# Shaping an antibody Fv against TfoX

The target, competence protein TfoX from an Acidobacteriota bacterium (possibly a single domain): MASNEKLESLPNVGRVIAAKLRKIGIGSVSQFRERDPYEVFEQMRAEVDPDLCRCALASIVGAHYGVKWHKITAESAREYERRHPGFVWGKC

The starting antibody Fv: VH: EVQLVESGGGLIQPGGSLRLSCAASGLTHDFSFMSWVRQAPGKGLEWVSVIFHSGLTSYADSVKGRFTISRDNSKNTLYLQMNSLRAEDTAVYYCARDYRGILSWGQGTLVTVSS VL: DIQMTQSPSSLSASVGDRVTITCQASQDIRDDVNWYQQKPGKAPKLLIYDASVLKTGVPSRFSGSGSGTDFTFTISSLQPEDIATYYCQQDYSESITFGQGTRLEIK

The site centers on a target loop, Gly66 to Lys68, between helical stretches bearing Tyr65 on one side and His70, Lys71 and Glu75 on the other. Pro11 and Arg33 lie nearby. Binder residues are labeled HC (heavy chain) or LC (light chain) and numbered sequentially along each chain; unlabeled residues are the target's.

All structures and binding outcomes here are computed, and none comes from an experiment. Each step mutates the baseline, the best design so far.

## 1. HC Ser54 to Thr, HC Arg100 to Asn

In CDR-H2, HC Ser54 hydrogen-bonds to Glu75. In CDR-H3, HC Arg100 touches Pro11 and makes a backbone hydrogen bond with Gly66, close to the like-charged Arg33.

The pair is predicted to boost binding and becomes the baseline. The earlier bonds survive, HC Thr54 adds packing against Glu75, and HC His29 reaches Arg33. Relief of charge repulsion, the added methyl group or both may be responsible.

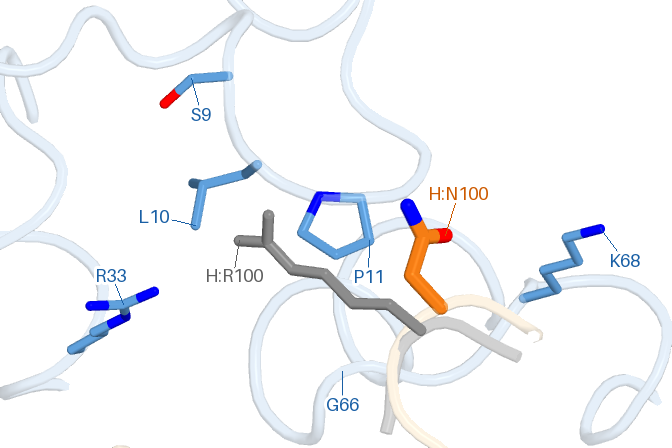
HC Arg100 to Asn near Pro11, Arg33 and Gly66, with the old side chain gray, the new one orange and target residues blue. Here and below, any dashes link polar atoms that lie close in one sampled model; a bond that most other predictions lack is treated as absent in the text.

## 2. HC Tyr99 to Ser, LC Ser93 to Trp

HC Tyr99, in CDR-H3, rests against Pro11 and Gly66, while LC Ser93, in CDR-L3, only grazes Lys71.

Predicted binding diminishes sharply. No reliable complex emerges, so we can only surmise that losing the ring or accommodating a bulky tryptophan is costly.

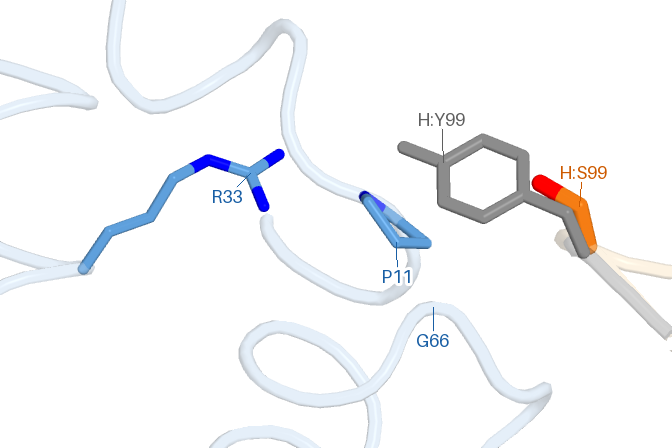
HC Tyr99 to Ser, with Pro11, Arg33 and Gly66.

## 3. HC Asp98 to Ser, LC Asp91 to Asn

HC Asp98 (CDR-H3) forms a salt bridge with Lys71, and LC Asp91 (CDR-L3) pairs with both Lys68 and Lys71.

These mutations are predicted to diminish binding greatly, and the Fv's placement becomes uncertain. Neutralizing both acids plausibly leaves the lysines short of partners.

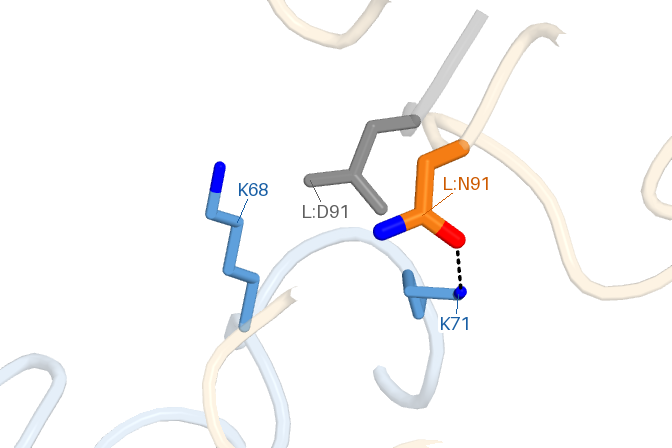
LC Asp91 to Asn beside Lys68 and Lys71.

## 4. HC Asp98 to Tyr, HC Gly101 to Lys

HC Asp98 pairs with Lys71; HC Gly101, in the same loop, scarcely meets Lys68 and Lys71.

Predicted binding is essentially unchanged, and the baseline stays. HC Tyr98 lies against Val67 and Lys71, and HC Lys101 against Lys68. The new packing may offset the lost salt bridge.

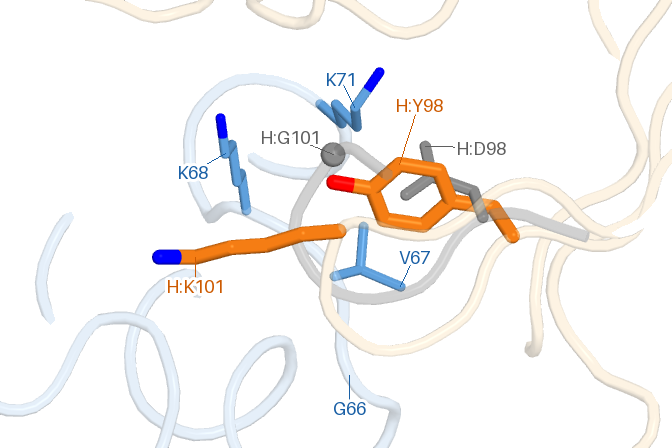
HC Asp98 to Tyr and HC Gly101 to Lys around Val67, Lys68 and Lys71.

## 5. HC Asp98 to Ser, LC Ile96 to Val

Both positions face Lys71: HC Asp98 through its charge, LC Ile96 (CDR-L3) only glancingly.

The combination is predicted to diminish binding severely. Both new side chains make marginal contact, and LC Asp91 stops packing against Lys68. Unlike tyrosine, serine seems to offer nothing in exchange for the salt bridge, although the valine may contribute.

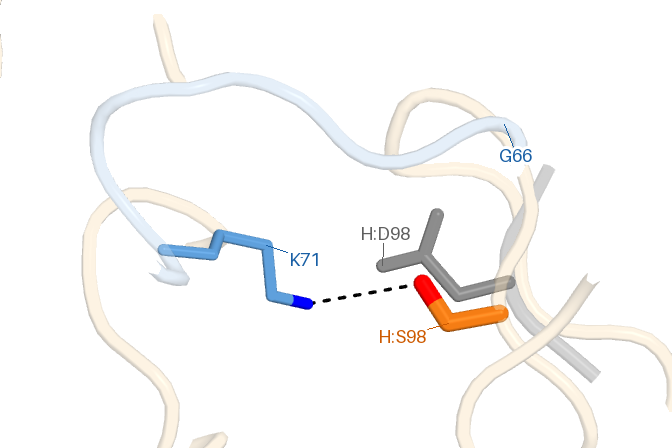
HC Asp98 to Ser near Gly66 and Lys71.

## 6. HC Tyr99 to Asp, LC Asp50 to Leu

HC Tyr99 covers Pro11 and Gly66, and LC Asp50, in CDR-L2, forms a salt bridge with Lys68.

Here the mutations are predicted to diminish binding. HC Asp99 merely brushes Gly66, as LC Leu50 does Lys68. Either the lost ring or the lost charge pair could explain this.

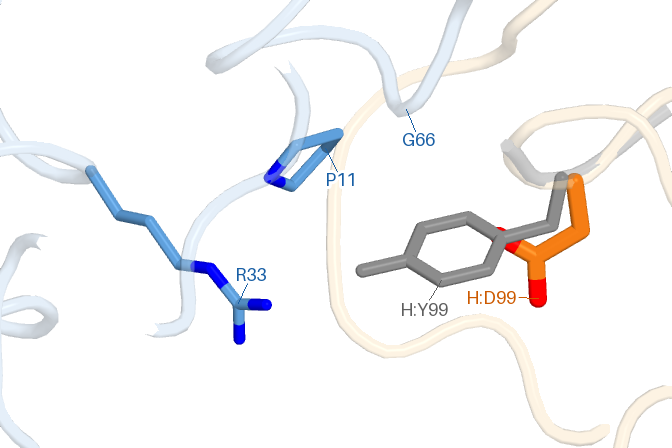
HC Tyr99 to Asp, with Pro11, Arg33 and Gly66.

## 7. HC Phe33 to Leu, LC Asp32 to Gly

HC Phe33, in CDR-H1, sits against Val67 and Ile72. LC Asp32, in CDR-L1, has a salt bridge to Lys68 and a hydrogen bond to His70.

Together the mutations are predicted to boost binding greatly, and both enter the baseline. HC Leu33 packs against Val67 and Lys71, while LC Gly32 makes no lasting contact. HC Asp30 now meets His64 and HC Tyr99 hydrogen-bonds to Arg33, though HC His53 releases Tyr38 and Val61. Smaller residues may let the Fv settle differently, with other acids still serving Lys68.

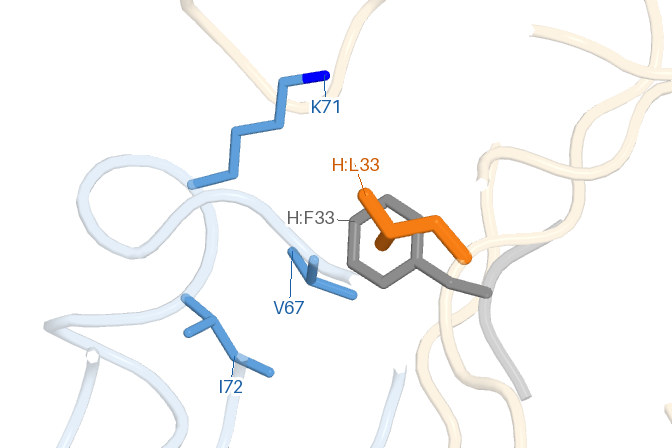
HC Phe33 to Leu among Val67, Lys71 and Ile72.

## 8. HC Asp98 to Glu, HC Tyr99 to Lys

HC Asp98 pairs with Lys71, and HC Tyr99 engages Pro11, Gly66 and Arg33.

A large drop in binding is predicted. HC Glu98 keeps the salt bridge, but HC Lys99 hardly reaches Gly66 and gives up the other contacts. A positive charge near Arg33 is probably unwelcome.

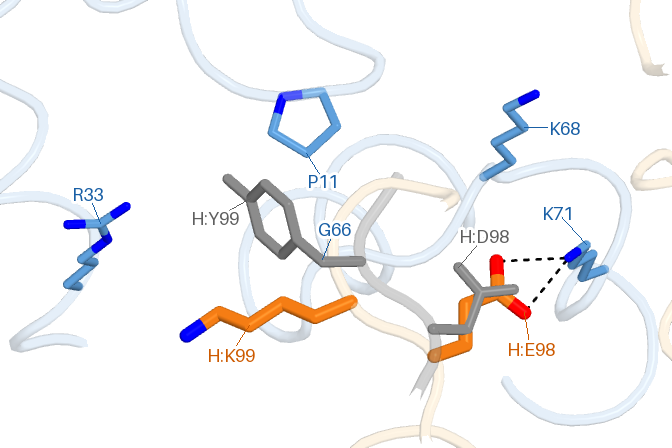
HC Asp98 to Glu and HC Tyr99 to Lys, with Pro11, Arg33, Gly66 and Lys71.

## 9. HC Tyr99 to Lys, LC Gly32 to Asp

HC Tyr99 spans Pro11, Gly66 and Arg33, whereas LC Gly32 has no stable partner.

This pair is predicted to diminish binding strongly. LC Asp32 recovers its salt bridge to Lys68, which apparently cannot make up for HC Lys99 losing the ring's contacts.

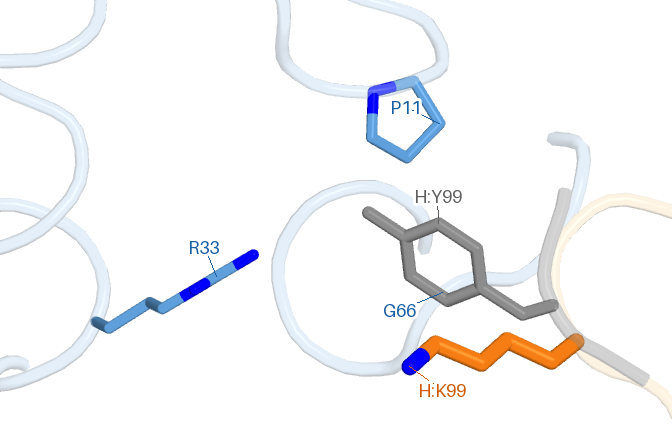
HC Tyr99 to Lys near Pro11, Arg33 and Gly66.

## 10. HC Asp30 to Ala, HC Tyr99 to Lys

HC Asp30, in CDR-H1, hydrogen-bonds to His64 and leans on His64 and Tyr65. HC Tyr99 occupies the Pro11 patch.

Predicted binding diminishes steeply. HC Ala30 retains only Tyr65, and HC Lys99 again makes little contact. Large losses alongside three different partner mutations implicate the lysine, though it is never tested alone.

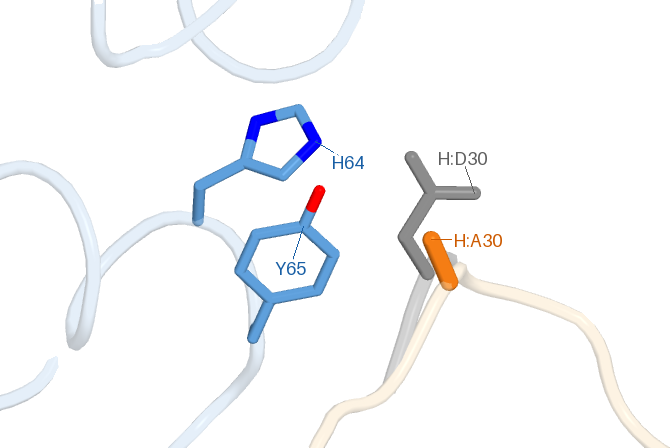
HC Asp30 to Ala beside His64 and Tyr65.

## 11. HC Phe31 to Thr, HC Thr54 to Asn

HC Phe31, in CDR-H1, skims Tyr65; HC Thr54 both hydrogen-bonds to Glu75 and packs against it.

Binding is predicted to hold about level, so the baseline remains. HC Thr31 settles against Tyr65 and HC Asn54 preserves the hydrogen bond, while HC Asp30 loses His64. Gains and losses may roughly cancel.

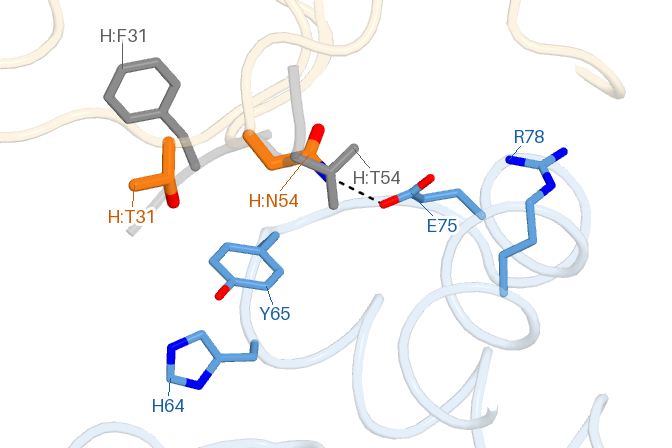
HC Thr54 to Asn and HC Phe31 to Thr, with His64, Tyr65 and Glu75.

## 12. HC Phe31 to Tyr, HC Tyr99 to Leu

HC Phe31 lies at the fringe of Tyr65, and HC Tyr99 contacts Pro11, Gly66 and Arg33.

The changes are predicted to diminish binding. HC Tyr31 stays peripheral, and HC Leu99 keeps only Gly66. A hydrophobic side chain seemingly cannot replace tyrosine's reach and hydroxyl.

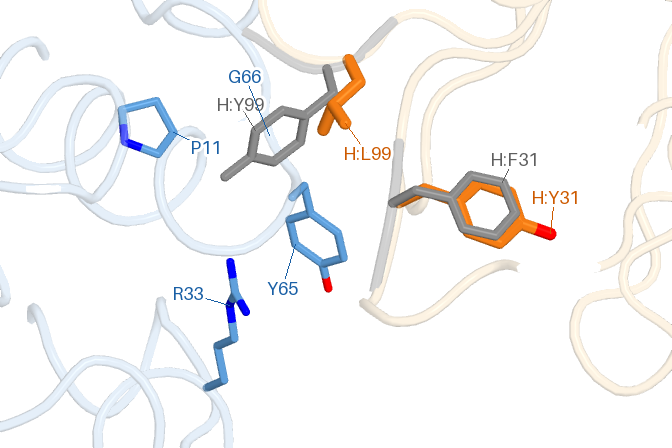
HC Tyr99 to Leu and HC Phe31 to Tyr, with Pro11, Arg33, Tyr65 and Gly66.

## 13. HC Phe31 to Tyr, HC Thr54 to Ile

HC Phe31 has slight contact with Tyr65, while HC Thr54 donates a hydrogen bond to Glu75.

Weaker binding is predicted. HC Tyr31 packs against Tyr65, but HC Ile54 leaves Glu75 and HC Asp30 loses His64 and Tyr65. Serine, threonine and asparagine can all donate to the glutamate; isoleucine's inability to do so likely matters.

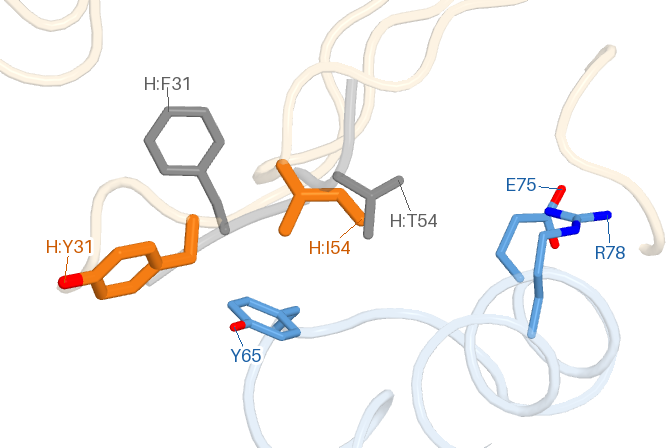
HC Thr54 to Ile and HC Phe31 to Tyr near Tyr65, Glu75 and Arg78.

## 14. HC Asp98 to Leu, HC Asn100 to Thr

HC Asp98 balances Lys71, and HC Asn100 touches Pro11 while bonding to Gly66 through its backbone.

The pair is predicted to diminish binding drastically, leaving no trustworthy arrangement to inspect. Leucine removes a charge partner, and branched threonine might distort the loop.

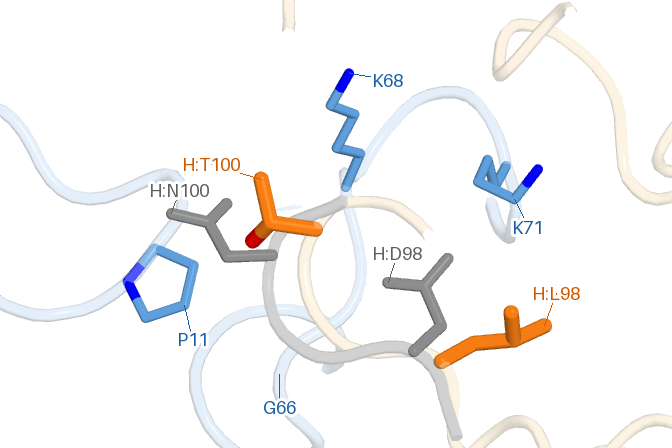
HC Asn100 to Thr and HC Asp98 to Leu, with Pro11, Gly66 and Lys71.

## 15. HC Leu33 to Ile, HC Gly101 to Gln

HC Leu33 fits against Val67 and Lys71; HC Gly101 is barely within reach of Lys68 and Lys71.

Predicted binding diminishes substantially. HC Ile33 trades Lys71 for Ile72, as with the original phenylalanine, and HC Gln101 meets Pro11 and Lys68. HC Thr54 loses its bond to Glu75, suggesting that one or both mutations shift the fit.

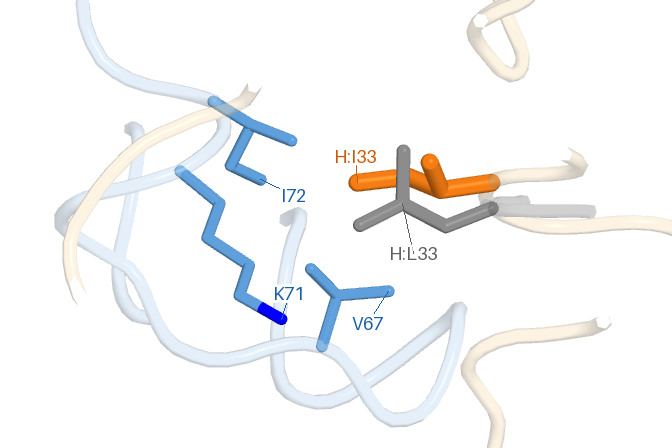
HC Leu33 to Ile among Val67, Lys71 and Ile72.

## 16. HC Ser32 to Pro, HC Asp98 to Glu

HC Ser32, in CDR-H1, rests on Tyr65, and HC Asp98 pairs with Lys71.

These mutations are predicted to diminish binding heavily. HC Pro32 adds Val67 and HC Glu98 keeps the salt bridge, so their own contacts do not explain the loss. HC His29 and HC Asp30 lose Arg33 and His64, perhaps because proline reshapes their loop.

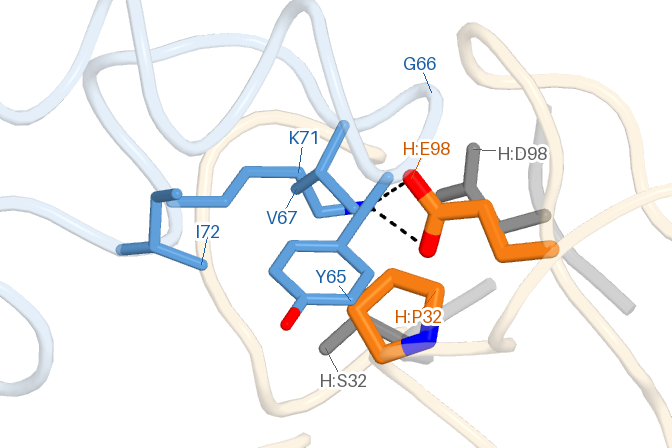
HC Ser32 to Pro and HC Asp98 to Glu, with Tyr65, Val67 and Lys71.

## 17. HC Leu33 to Asp, HC Asn100 to Tyr

HC Leu33 covers Val67 and Lys71, and HC Asn100 contacts Pro11 and Gly66.

The prediction is for much weaker binding. HC Tyr100 extends across Val67 and Lys68 and hydrogen-bonds to the Gly62 backbone, but HC Asp33 hardly touches Val67, and HC Tyr99 loses Arg33. A carboxylate probably suits this hydrophobic spot poorly, and the added ring may crowd its neighbors.

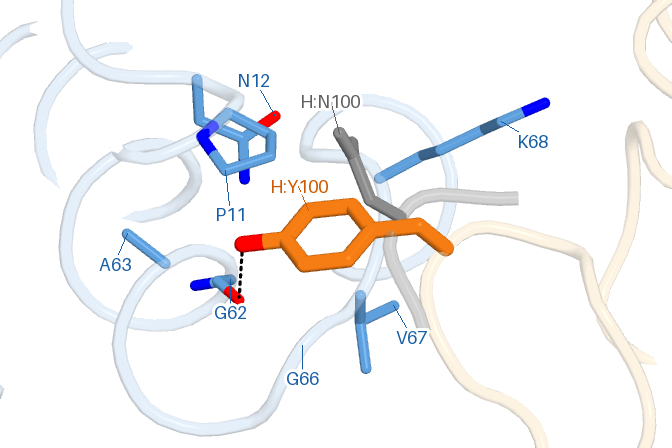
HC Asn100 to Tyr near Pro11, Gly62, Gly66, Val67 and Lys68.

## 18. LC Asp50 to Glu, LC Tyr92 to Arg

LC Asp50 pairs with Lys68. LC Tyr92, in CDR-L3, lies against His70 and hydrogen-bonds to it through the backbone.

Predicted binding barely moves, and the baseline stands. These contacts all persist, presumably because glutamate keeps the charge and the backbone bond needs no particular side chain.

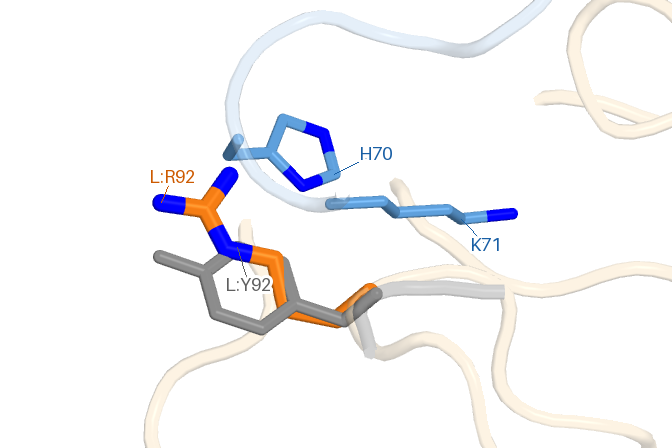
LC Tyr92 to Arg beside His70 and Lys71.

## What this target wants from a binder

The best design is the baseline from step 7, carrying HC Phe33 to Leu, HC Ser54 to Thr, HC Arg100 to Asn and LC Asp32 to Gly. It is predicted to bind far better than the start, with a confidently modelled interface.

Its sequence: VH: EVQLVESGGGLIQPGGSLRLSCAASGLTHDFSLMSWVRQAPGKGLEWVSVIFHTGLTSYADSVKGRFTISRDNSKNTLYLQMNSLRAEDTAVYYCARDYNGILSWGQGTLVTVSS VL: DIQMTQSPSSLSASVGDRVTITCQASQDIRDGVNWYQQKPGKAPKLLIYDASVLKTGVPSRFSGSGSGTDFTFTISSLQPEDIATYYCQQDYSESITFGQGTRLEIK

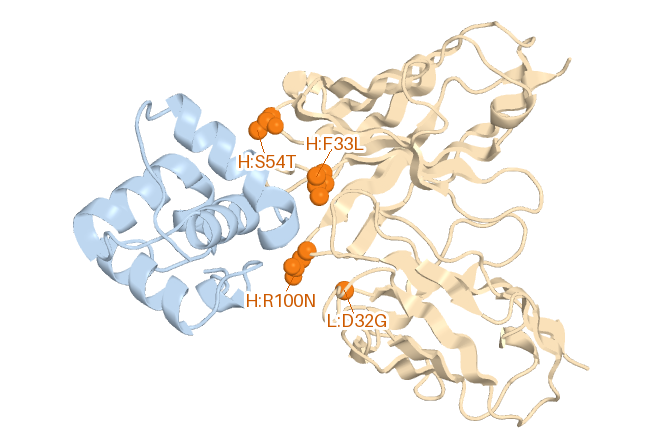
The final complex, with the target pale blue, the binder pale orange and side chains that differ from the start as orange spheres.

Since mutations come in pairs, individual preferences remain inferences. The predictions favor tyrosine at HC 99, covering Pro11 and Gly66 and bonding to Arg33; every design that replaces it fares worse. They favor leucine at HC 33 against Val67 and Lys71, a small hydrogen-bond donor at HC 54 for Glu75, and neutral asparagine at HC 100, whose backbone holds Gly66.

Lys68 and Lys71 are best served by acids at LC 50, LC 91 and HC 98, although tyrosine at HC 98 is tolerated alongside HC Lys101, and LC 32 can do without its acid. HC 31 and LC 92 appear more permissive.

The predictions argue against positive charge near Arg33, an acid facing Val67, a nonpolar residue facing Glu75, and serine at HC 98. Even conservative swaps, such as HC Leu33 to Ile or HC Asp98 to Glu, appear only in designs predicted to bind much more weakly.